# Tuning a nanobody against a fungal carbonic anhydrase

The target is carbonic anhydrase from *Emericella nidulans*.

Target sequence: MPDPSDRKAVTRYLEQTHDKIFESNRAWVASKKGADPEFFNKLAAGQSPEYLYIGCSDSRVPANEIMGLDAGEVFVHRNIANVVPTIDLSSMSVINYAVGHLKVKHIVVCGHYNCGGVQAALTPTDLGILNPWLRNIRDVYRLHEKELDAIEDDGERFNRLVELNVIESCRSVIKTAVVQQSYEENGFPIVHGWVFNLKDGLLKDLNIDFPGILADIQKIYNLTKGSS

Starting nanobody, numbered sequentially along the chain: QVQLVESGGALVQPGGSLRLSCAASGFTFSVHNMRWYRQAPGKEREWVAYIDFLGFDTSYEDSVKGRFTISRDDARNTVYLQMNSLKPEDTAVYYCAKENLRYTGKLSLSWGQGTQVTVSS

Here is the predicted structure of the unmutated complex.
Amino acid sequence: MPDPSDRKAVTRYLEQTHDKIFESNRAWVASKKGADPEFFNKLAAGQSPEYLYIGCSDSRVPANEIMGLDAGEVFVHRNIANVVPTIDLSSMSVINYAVGHLKVKHIVVCGHYNCGGVQAALTPTDLGILNPWLRNIRDVYRLHEKELDAIEDDGERFNRLVELNVIESCRSVIKTAVVQQSYEENGFPIVHGWVFNLKDGLLKDLNIDFPGILADIQKIYNLTKGSS
Amino acid sequence: QVQLVESGGALVQPGGSLRLSCAASGFTFSVHNMRWYRQAPGKEREWVAYIDFLGFDTSYEDSVKGRFTISRDDARNTVYLQMNSLKPEDTAVYYCAKENLRYTGKLSLSWGQGTQVTVSS
């Protein structure tokens, strides 16, 4: 990186780094065509992903790569700390399209250990516009305060909050009308919660009790057409 | 129990350099943001530097920007303060502080015992 005060040098450097992406893209295309000459024709014909992945924007946790899946196989939404606020049109639109139009069979909320957003929720630092977003995570803490406060080790408590944040985001997905209605009609999607471990690259399944959570939600808020 | 032990404080001439260390034990160091504070005689303790738990985000009090550098070594459970171009007004007891990971609306810190830095000819 050249001296920031030299605007021309910075601009030229940024142009060069941008241009290099197109070299990388051409190499990627050659590699894909070498493995399967029909790859891009198949991709252009449409998409039928089995999964909707809702994960963190953290650059170390790319959806397709950690799932071992390729272009066209995963429908993706990412945000800070994989939160699913029910009034957030961005996440709700993605869920509606994935379930209602693409007919995904699985919805995954995937968190990760050492998540910067979850850690930031445990501090009083003013992060500007991020503050109200992190309130969603602080609300998860308050909801589970008894369990979390009983954990003596800071690292264990932090990791558990990462997991509980995924669990509560899963509950938000299950609450949606499109998920309830599709599951009643079709038997899918099933909602899963995962946590990715940056240290070993492995996914941990939180074993979300989807039928149990759905039943609890429906005691108060049943949005299925077939309820009679 | 939480322990933070600072070392490296010394008497140094103006323009000199020092490296402070803070050895941490009794908690999971790698998940905590860390800070340096200093307290001159007759003054309130003041913030000097901050480093987040990932070691990526650092910030400094205006009077030390460009002269002081905070860093961390999670393998050794240690945070450092490299102090260059020292001035007489940097004379203080320097304290390492751990940000507690609490569900609170208020900054909560755990403190070390401090190490004396004196900048004088």
């Amino acid at each position: 990186m050249p001296d920031p005060s030299d605007r021309k040098a910075v601009t030229r450097y940024l142009e060069q780094t941008h241009d290099k992406i197109f070299e990388s893209n051409r190499a990627w295309v050659a590699s894909k065509k070498g493995a399967d000459p029909e790859f891009f024709n198949k991709l252009a014909a449409g998409q039928s992903p089995e999964y909707l992945y809702i994960g963190c924007s953290d650059s170390r946790v790319p959806a397709n790569e950690i799932m071992g899946l390729d272009a066209g196989e995963v429908f993706v939404h990412r945000n800070i700390a994989n939160v699913v606020p029910t009034i957030d049109l961005s996440s709700m639109s993605v869920i509606n399209y994935a379930v209602g139009h693409l007919k995904v069979k699985h919805i995954v909320v995937c968190g990760h250990y050492n998540c910067g957003g979850v850690q930031a929720a445990l501090t009083p630092t003013d992060l500007g516009i991020l503050n109200p977003w992190l309130r969603n995570i602080r609300d998860v803490y308050r909801l589970h305060e008894k369990e979390l406060d009983a954990i003596e080790d800071d690292g264990e408590r932090f990791n558990r909050l990462v997991e509980l944040n995924v669990i509560e985001s899963c509950r938000s997905v299950i609450k949606t009308a499109v998920v309830q209605q599709s599951y009643e009609e079709n038997g899918f999607p099933i909602v899963h919660g995962w946590v990715f471990n940056l240290k070993d690259g492995l996914l941990k399944d939180l074993n979300i009790d989807f039928p149990g959570i759905l039943a609890d939600i429906q005691k108060i808020y049943n949005l299925t057409k077939g309820s009679s | 129990q939480v322990q933070l032990v600072e070392s490296g404080g010394a008497l140094v001439q103006p323009g000199g350099s020092l490296r402070l260390s803070c050895a941490a034990s009794g908690f999971t160091f790698s998940v905590h943001n860390m800070r340096w504070y200093r307290q001159a005689p007759g003054k309130e303790r003041e913030w000097v530097a901050y480093i987040d738990f990932l070691g990526f985000d650092t910030s400094y009090e205006d009077s030390v920007k460009g002269r002081f550098t905070i860093s961390r070594d999670d393998a050794r459970n240690t945070v450092y303060l490299q102090m260059n171009s020292l001035k007489p007004e940097d004379t203080a007891v320097y304290y390492c502080a751990k940000e507690n990971l609490r569900y609170t609306g208020k900054l909560s810190l755990s403190w070390g015992q401090g190490t004396q830095v004196t900048v004088s000819s």

All structures and effects on binding described here come from computation, not measurement.

## CDR1 and CDR3

The first mutant combines H32V and Y103L and is predicted to bind about as well as the starting design, which remains the template. Binder Val32 rests against target Asp154, as histidine does. Binder Leu103 keeps tyrosine's contacts with target Arg138 and Tyr141 and adds a backbone hydrogen bond to the latter. Neither ring seems essential, although gains and losses elsewhere may offset each other.

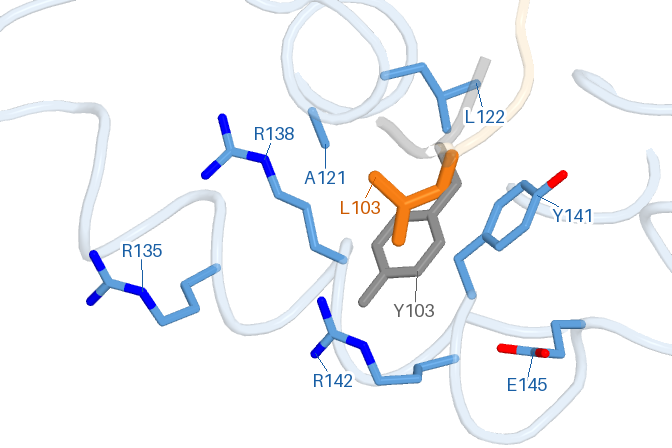
Y103L near target Arg138 and Tyr141, with the old side chain gray, the new one orange and target residues blue. Only one of the repeated predictions is pictured each time, with dashes for its possible hydrogen bonds; the text counts only contacts that most of the models share.

Y103P is computed to be slightly favorable, and this mutant becomes the template. Binder Pro103 lies against target Tyr141 but gives up tyrosine's contact with target Arg138. Contacts alone do not explain the gain; proline's restricted backbone may help hold CDR3 in a suitable shape.

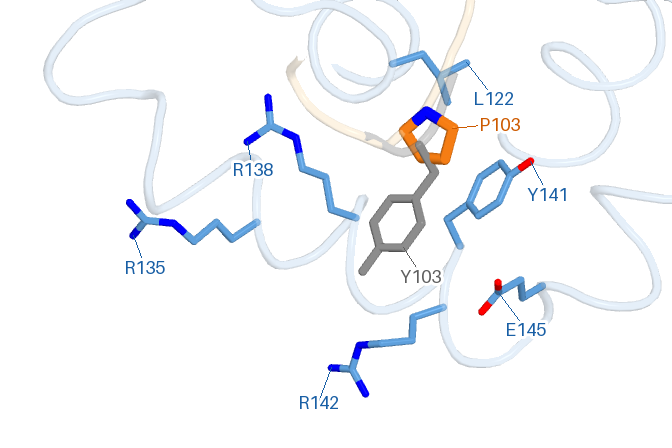
Y103P beside target Leu122, Arg138 and Tyr141.

K106Y leaves predicted binding essentially unchanged and is not kept. Lysine and tyrosine both merely graze target Pro124, which suggests that this side chain contributes little.

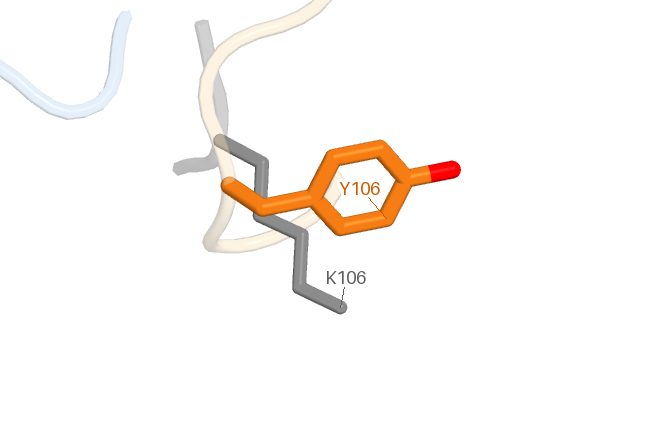
K106Y, with no target residue near enough to draw.

## CDR2 and its neighboring loops

Together, N33V and F53T are predicted to weaken binding greatly. In the template, binder Asn33 hydrogen-bonds to target Gln119, while binder Phe53 covers target Asn114, Gly116, Gln119 and Phe158. The mutant cannot be placed reliably, so its contacts are unknown. Valine lacks the amide and threonine the broad ring, and either loss could be responsible. The template stands.

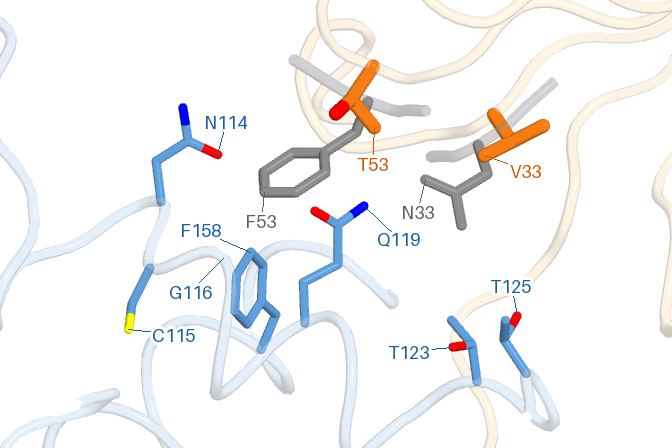
N33V and F53T with target Asn114, Gly116, Gln119 and Phe158.

The mutant carrying F56D and G105E is expected to be a stronger binder, and both changes enter the template. Binder position 56 makes no lasting target contact as either residue. Binder Gly105 only brushes target Pro124, whereas Glu105 forms salt bridges with target Arg135 and Arg138. Charge pairing is a plausible source of the gain, but this mutant does not separate the two changes.

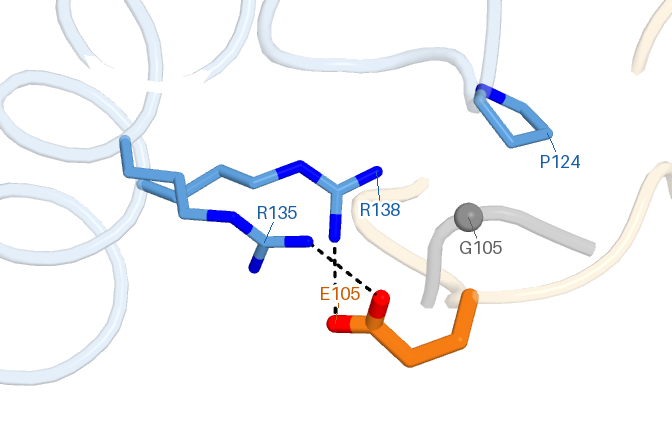
G105E with target Pro124, Arg135 and Arg138.

E105P is computed to be unfavorable and is set aside. The salt bridges to target Arg135 and Arg138 give way to a glancing contact with target Pro124. Because binder Asp56 is still present, this supports a contribution from the glutamate, although proline may also distort the loop.

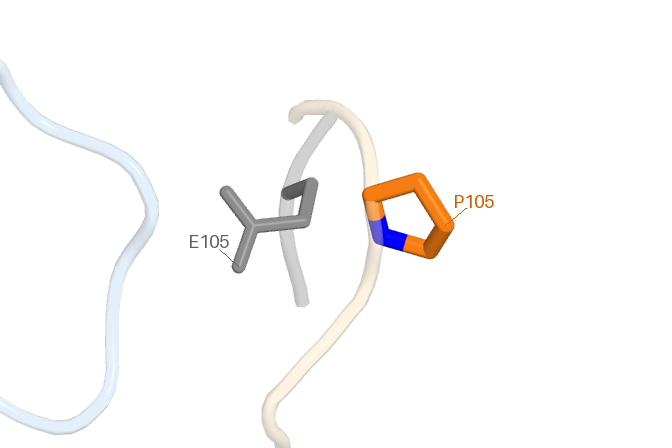
E105P, with the old binder superimposed on the new pose and no target residue near enough to draw.

## The surface around target Gln119 and Phe158

With F53L, the nanobody is expected to be a far weaker binder, so Phe53 stays. Its ring spans target Asn114, Gly116, Gln119 and Phe158, while the leucine mutant yields no dependable bound arrangement. Leucine is also hydrophobic, so the site appears to need more than that, perhaps a flat aromatic face that can lie close to glycine and meet another ring.

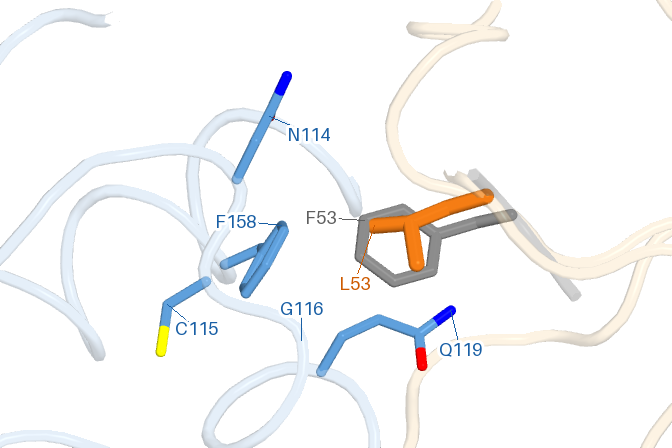
F53L among target Asn114, Gly116, Gln119 and Phe158.

L101T is computed to be strongly unfavorable and is discarded. Binder Leu101 nestles among target Gln119, Leu122 and Phe158; with threonine, the nanobody's placement becomes uncertain. A shorter, more polar side chain probably fails to fill this largely nonpolar patch.

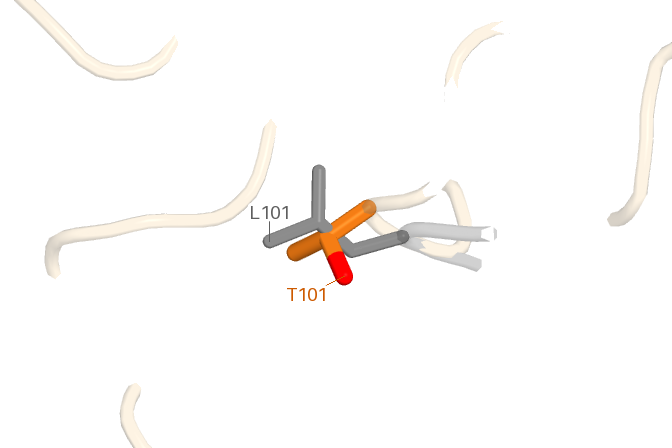
L101T, with the old binder overlaid on the new pose and no target residue within drawing range.

## Along CDR3

Combining P103M with E105K is predicted to weaken binding, and neither is retained. In the current template, binder Pro103 touches target Leu122, Arg138 and Tyr141 and makes a backbone hydrogen bond to that arginine. Methionine keeps only the packing against Arg138 and Tyr141. Binder Lys105 loses glutamate's salt bridges and just skims target Pro124. Reversing the charge near target Arg135 and Arg138 is a likely cost, but methionine may share the blame.

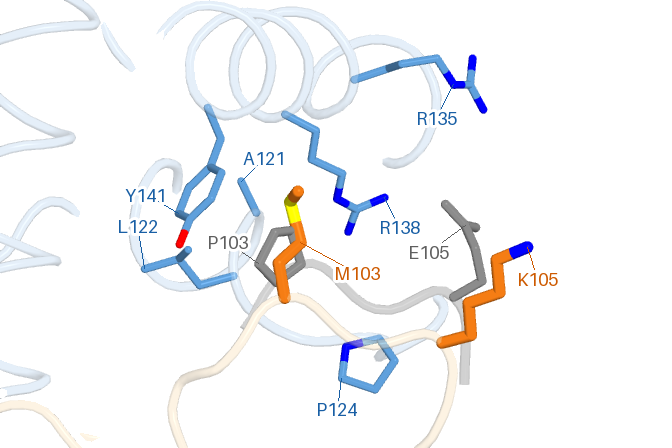
P103M and E105K with target Leu122, Pro124, Arg135, Arg138 and Tyr141.

N100H is predicted to strengthen binding and joins the template. Asparagine and histidine both make only marginal contact with target Leu122, so direct contacts do not account for the improvement. Next door, binder Leu101 regains a backbone hydrogen bond to target Arg157, suggesting that histidine acts through the shape of the loop.

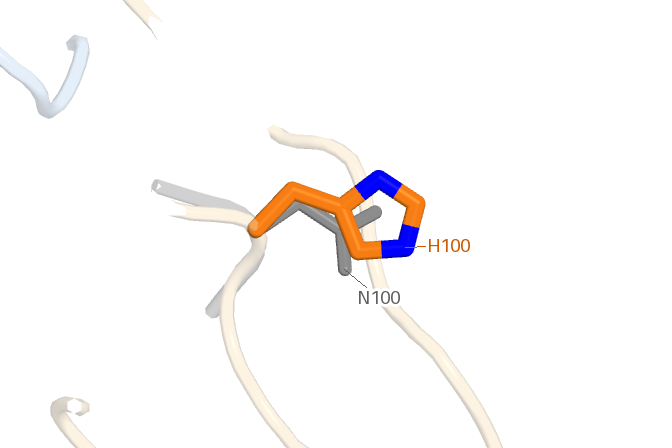
N100H, with no target residue close enough to appear.

The K106P mutant is expected to be a weaker binder and is not carried forward. Lysine's faint contact with target Pro124 disappears. Farther away, binder Thr28 and Val31 lose touch with target Gly155, as does binder Phe53 with target Asn114. Since tyrosine is tolerated here, proline's backbone constraint is a likelier cause than the loss of charge.

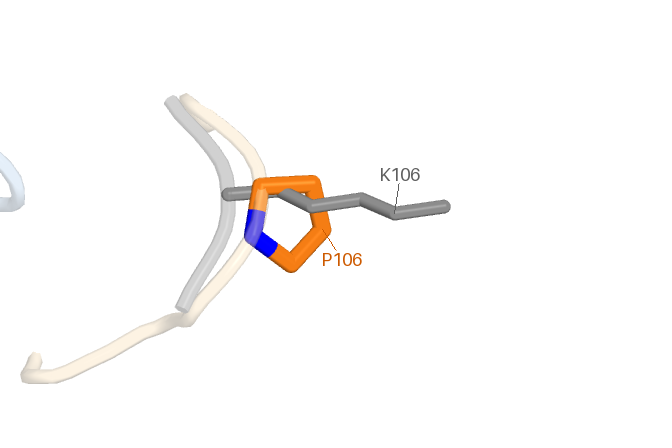
K106P, with no target residue in drawing range.

R102T is computed to be unfavorable, and the template keeps its arginine. Binder Arg102 forms a salt bridge with target Asp149 and lies along target Arg157 despite their like charges. Threonine preserves only the hydrogen bond between its backbone and that of target Leu122. Arginine's reach and charge pairing apparently outweigh the nearby repulsion.

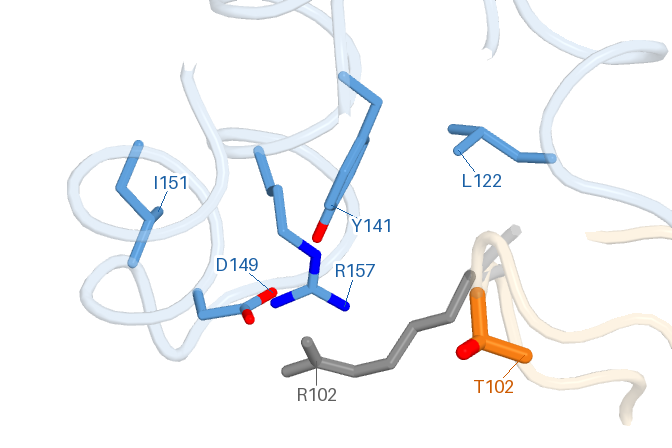
R102T with target Leu122, Asp149 and Arg157.

## Target Asp154, Gln119 and Arg138

K98Y is computed to be roughly neutral, leaving the template as it is. Binder Lys98 forms a salt bridge with target Asp154, whereas tyrosine finds no consistent partner. Binder Val31 gains a contact with that aspartate and may compensate. Alternatively, the bridge may be worth little, since charged groups must shed water to pair.

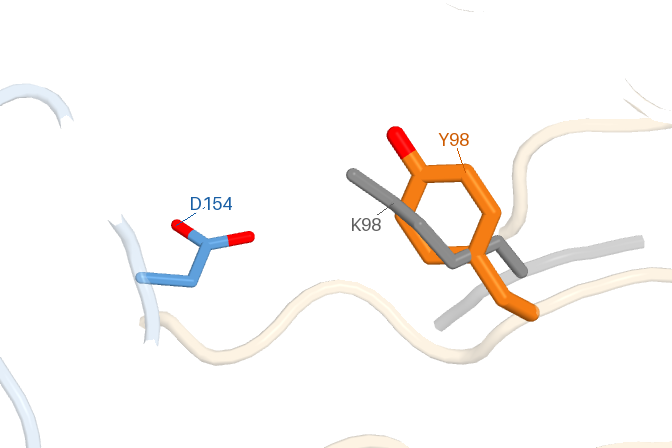
K98Y near target Asp154.

For N33A, the prediction is weaker binding, so the change is dropped. Binder Asn33 hydrogen-bonds to target Gln119, which alanine scarcely reaches. Binder Leu101 also loses its contacts with target Arg157 and Phe158, suggesting that the amide helps seat the surrounding interface.

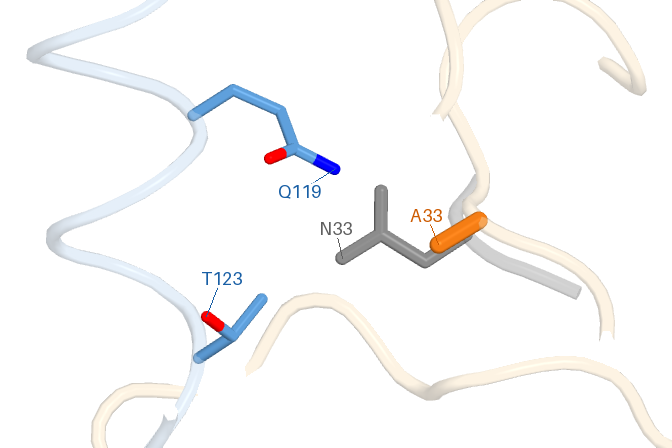
N33A beside target Gln119 and Thr123.

P103E is predicted to weaken binding sharply and is rejected. Binder Glu103 still touches target Arg138 and Tyr141 and even forms a salt bridge with the arginine. However, proline's backbone hydrogen bond to that residue and its contact with target Leu122 are lost, and binder Leu101 parts from target Phe158. Tyrosine and leucine appear tolerable here, so the penalty may reflect partial burial of a charge as well as lost rigidity.

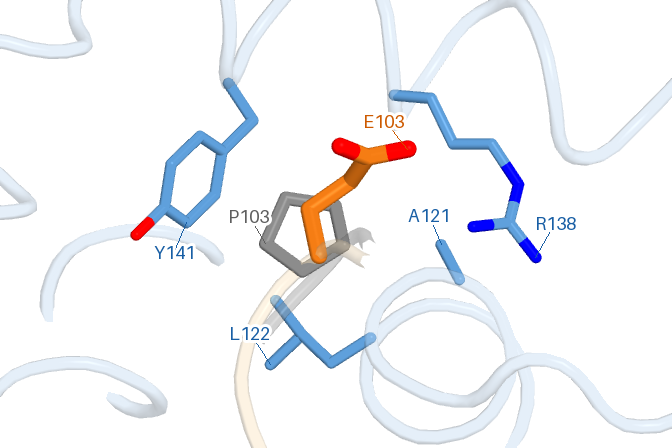
P103E with target Leu122, Arg138 and Tyr141.

## The whole interface

The best design carries F56D, N100H, Y103P and G105E. It is expected to be a far stronger binder than the starting nanobody, although its interface is modelled with only moderate confidence.

Final sequence: QVQLVESGGALVQPGGSLRLSCAASGFTFSVHNMRWYRQAPGKEREWVAYIDFLGDDTSYEDSVKGRFTISRDDARNTVYLQMNSLKPEDTAVYYCAKEHLRPTEKLSLSWGQGTQVTVSS

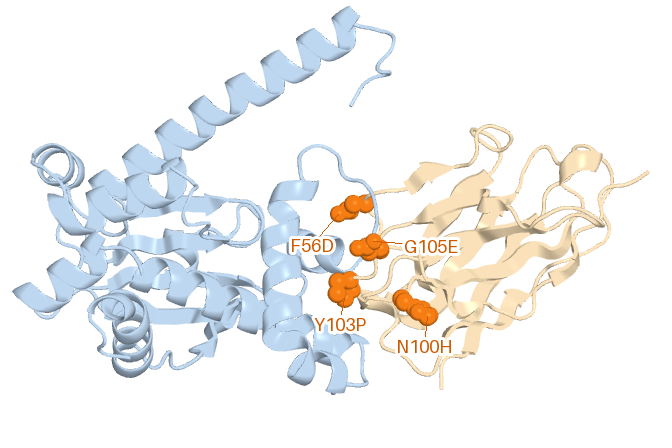
The final complex, with the target pale blue, the binder pale orange and side chains that differ from the start as orange spheres.

The predictions favor a binder anchored around target Gln119 and Phe158, with an aromatic ring at binder position 53, a leucine-sized hydrophobic side chain at 101 and a hydrogen-bonding amide at 33. In CDR3, they favor a long, positive side chain at 102 facing target Asp149, and an uncharged residue at 103 against target Tyr141, with proline slightly ahead. Histidine at binder position 100 seems to help indirectly.

Glutamate is the preferred residue among those tried at binder position 105. Its salt bridges with target Arg135 and Arg138 appear in earlier models but not among the final contacts, so its role is less certain. Binder Asp56 is never tested alone, and binder positions 32, 98 and 106 allow some variation.

The predictions disfavor trimming the binder's side chains at 33, 53, 101 or 102, placing proline at 105 or 106, a negative charge at 103 and, probably, a positive charge at 105. On this target they reward a new salt bridge only when the surrounding fit largely survives.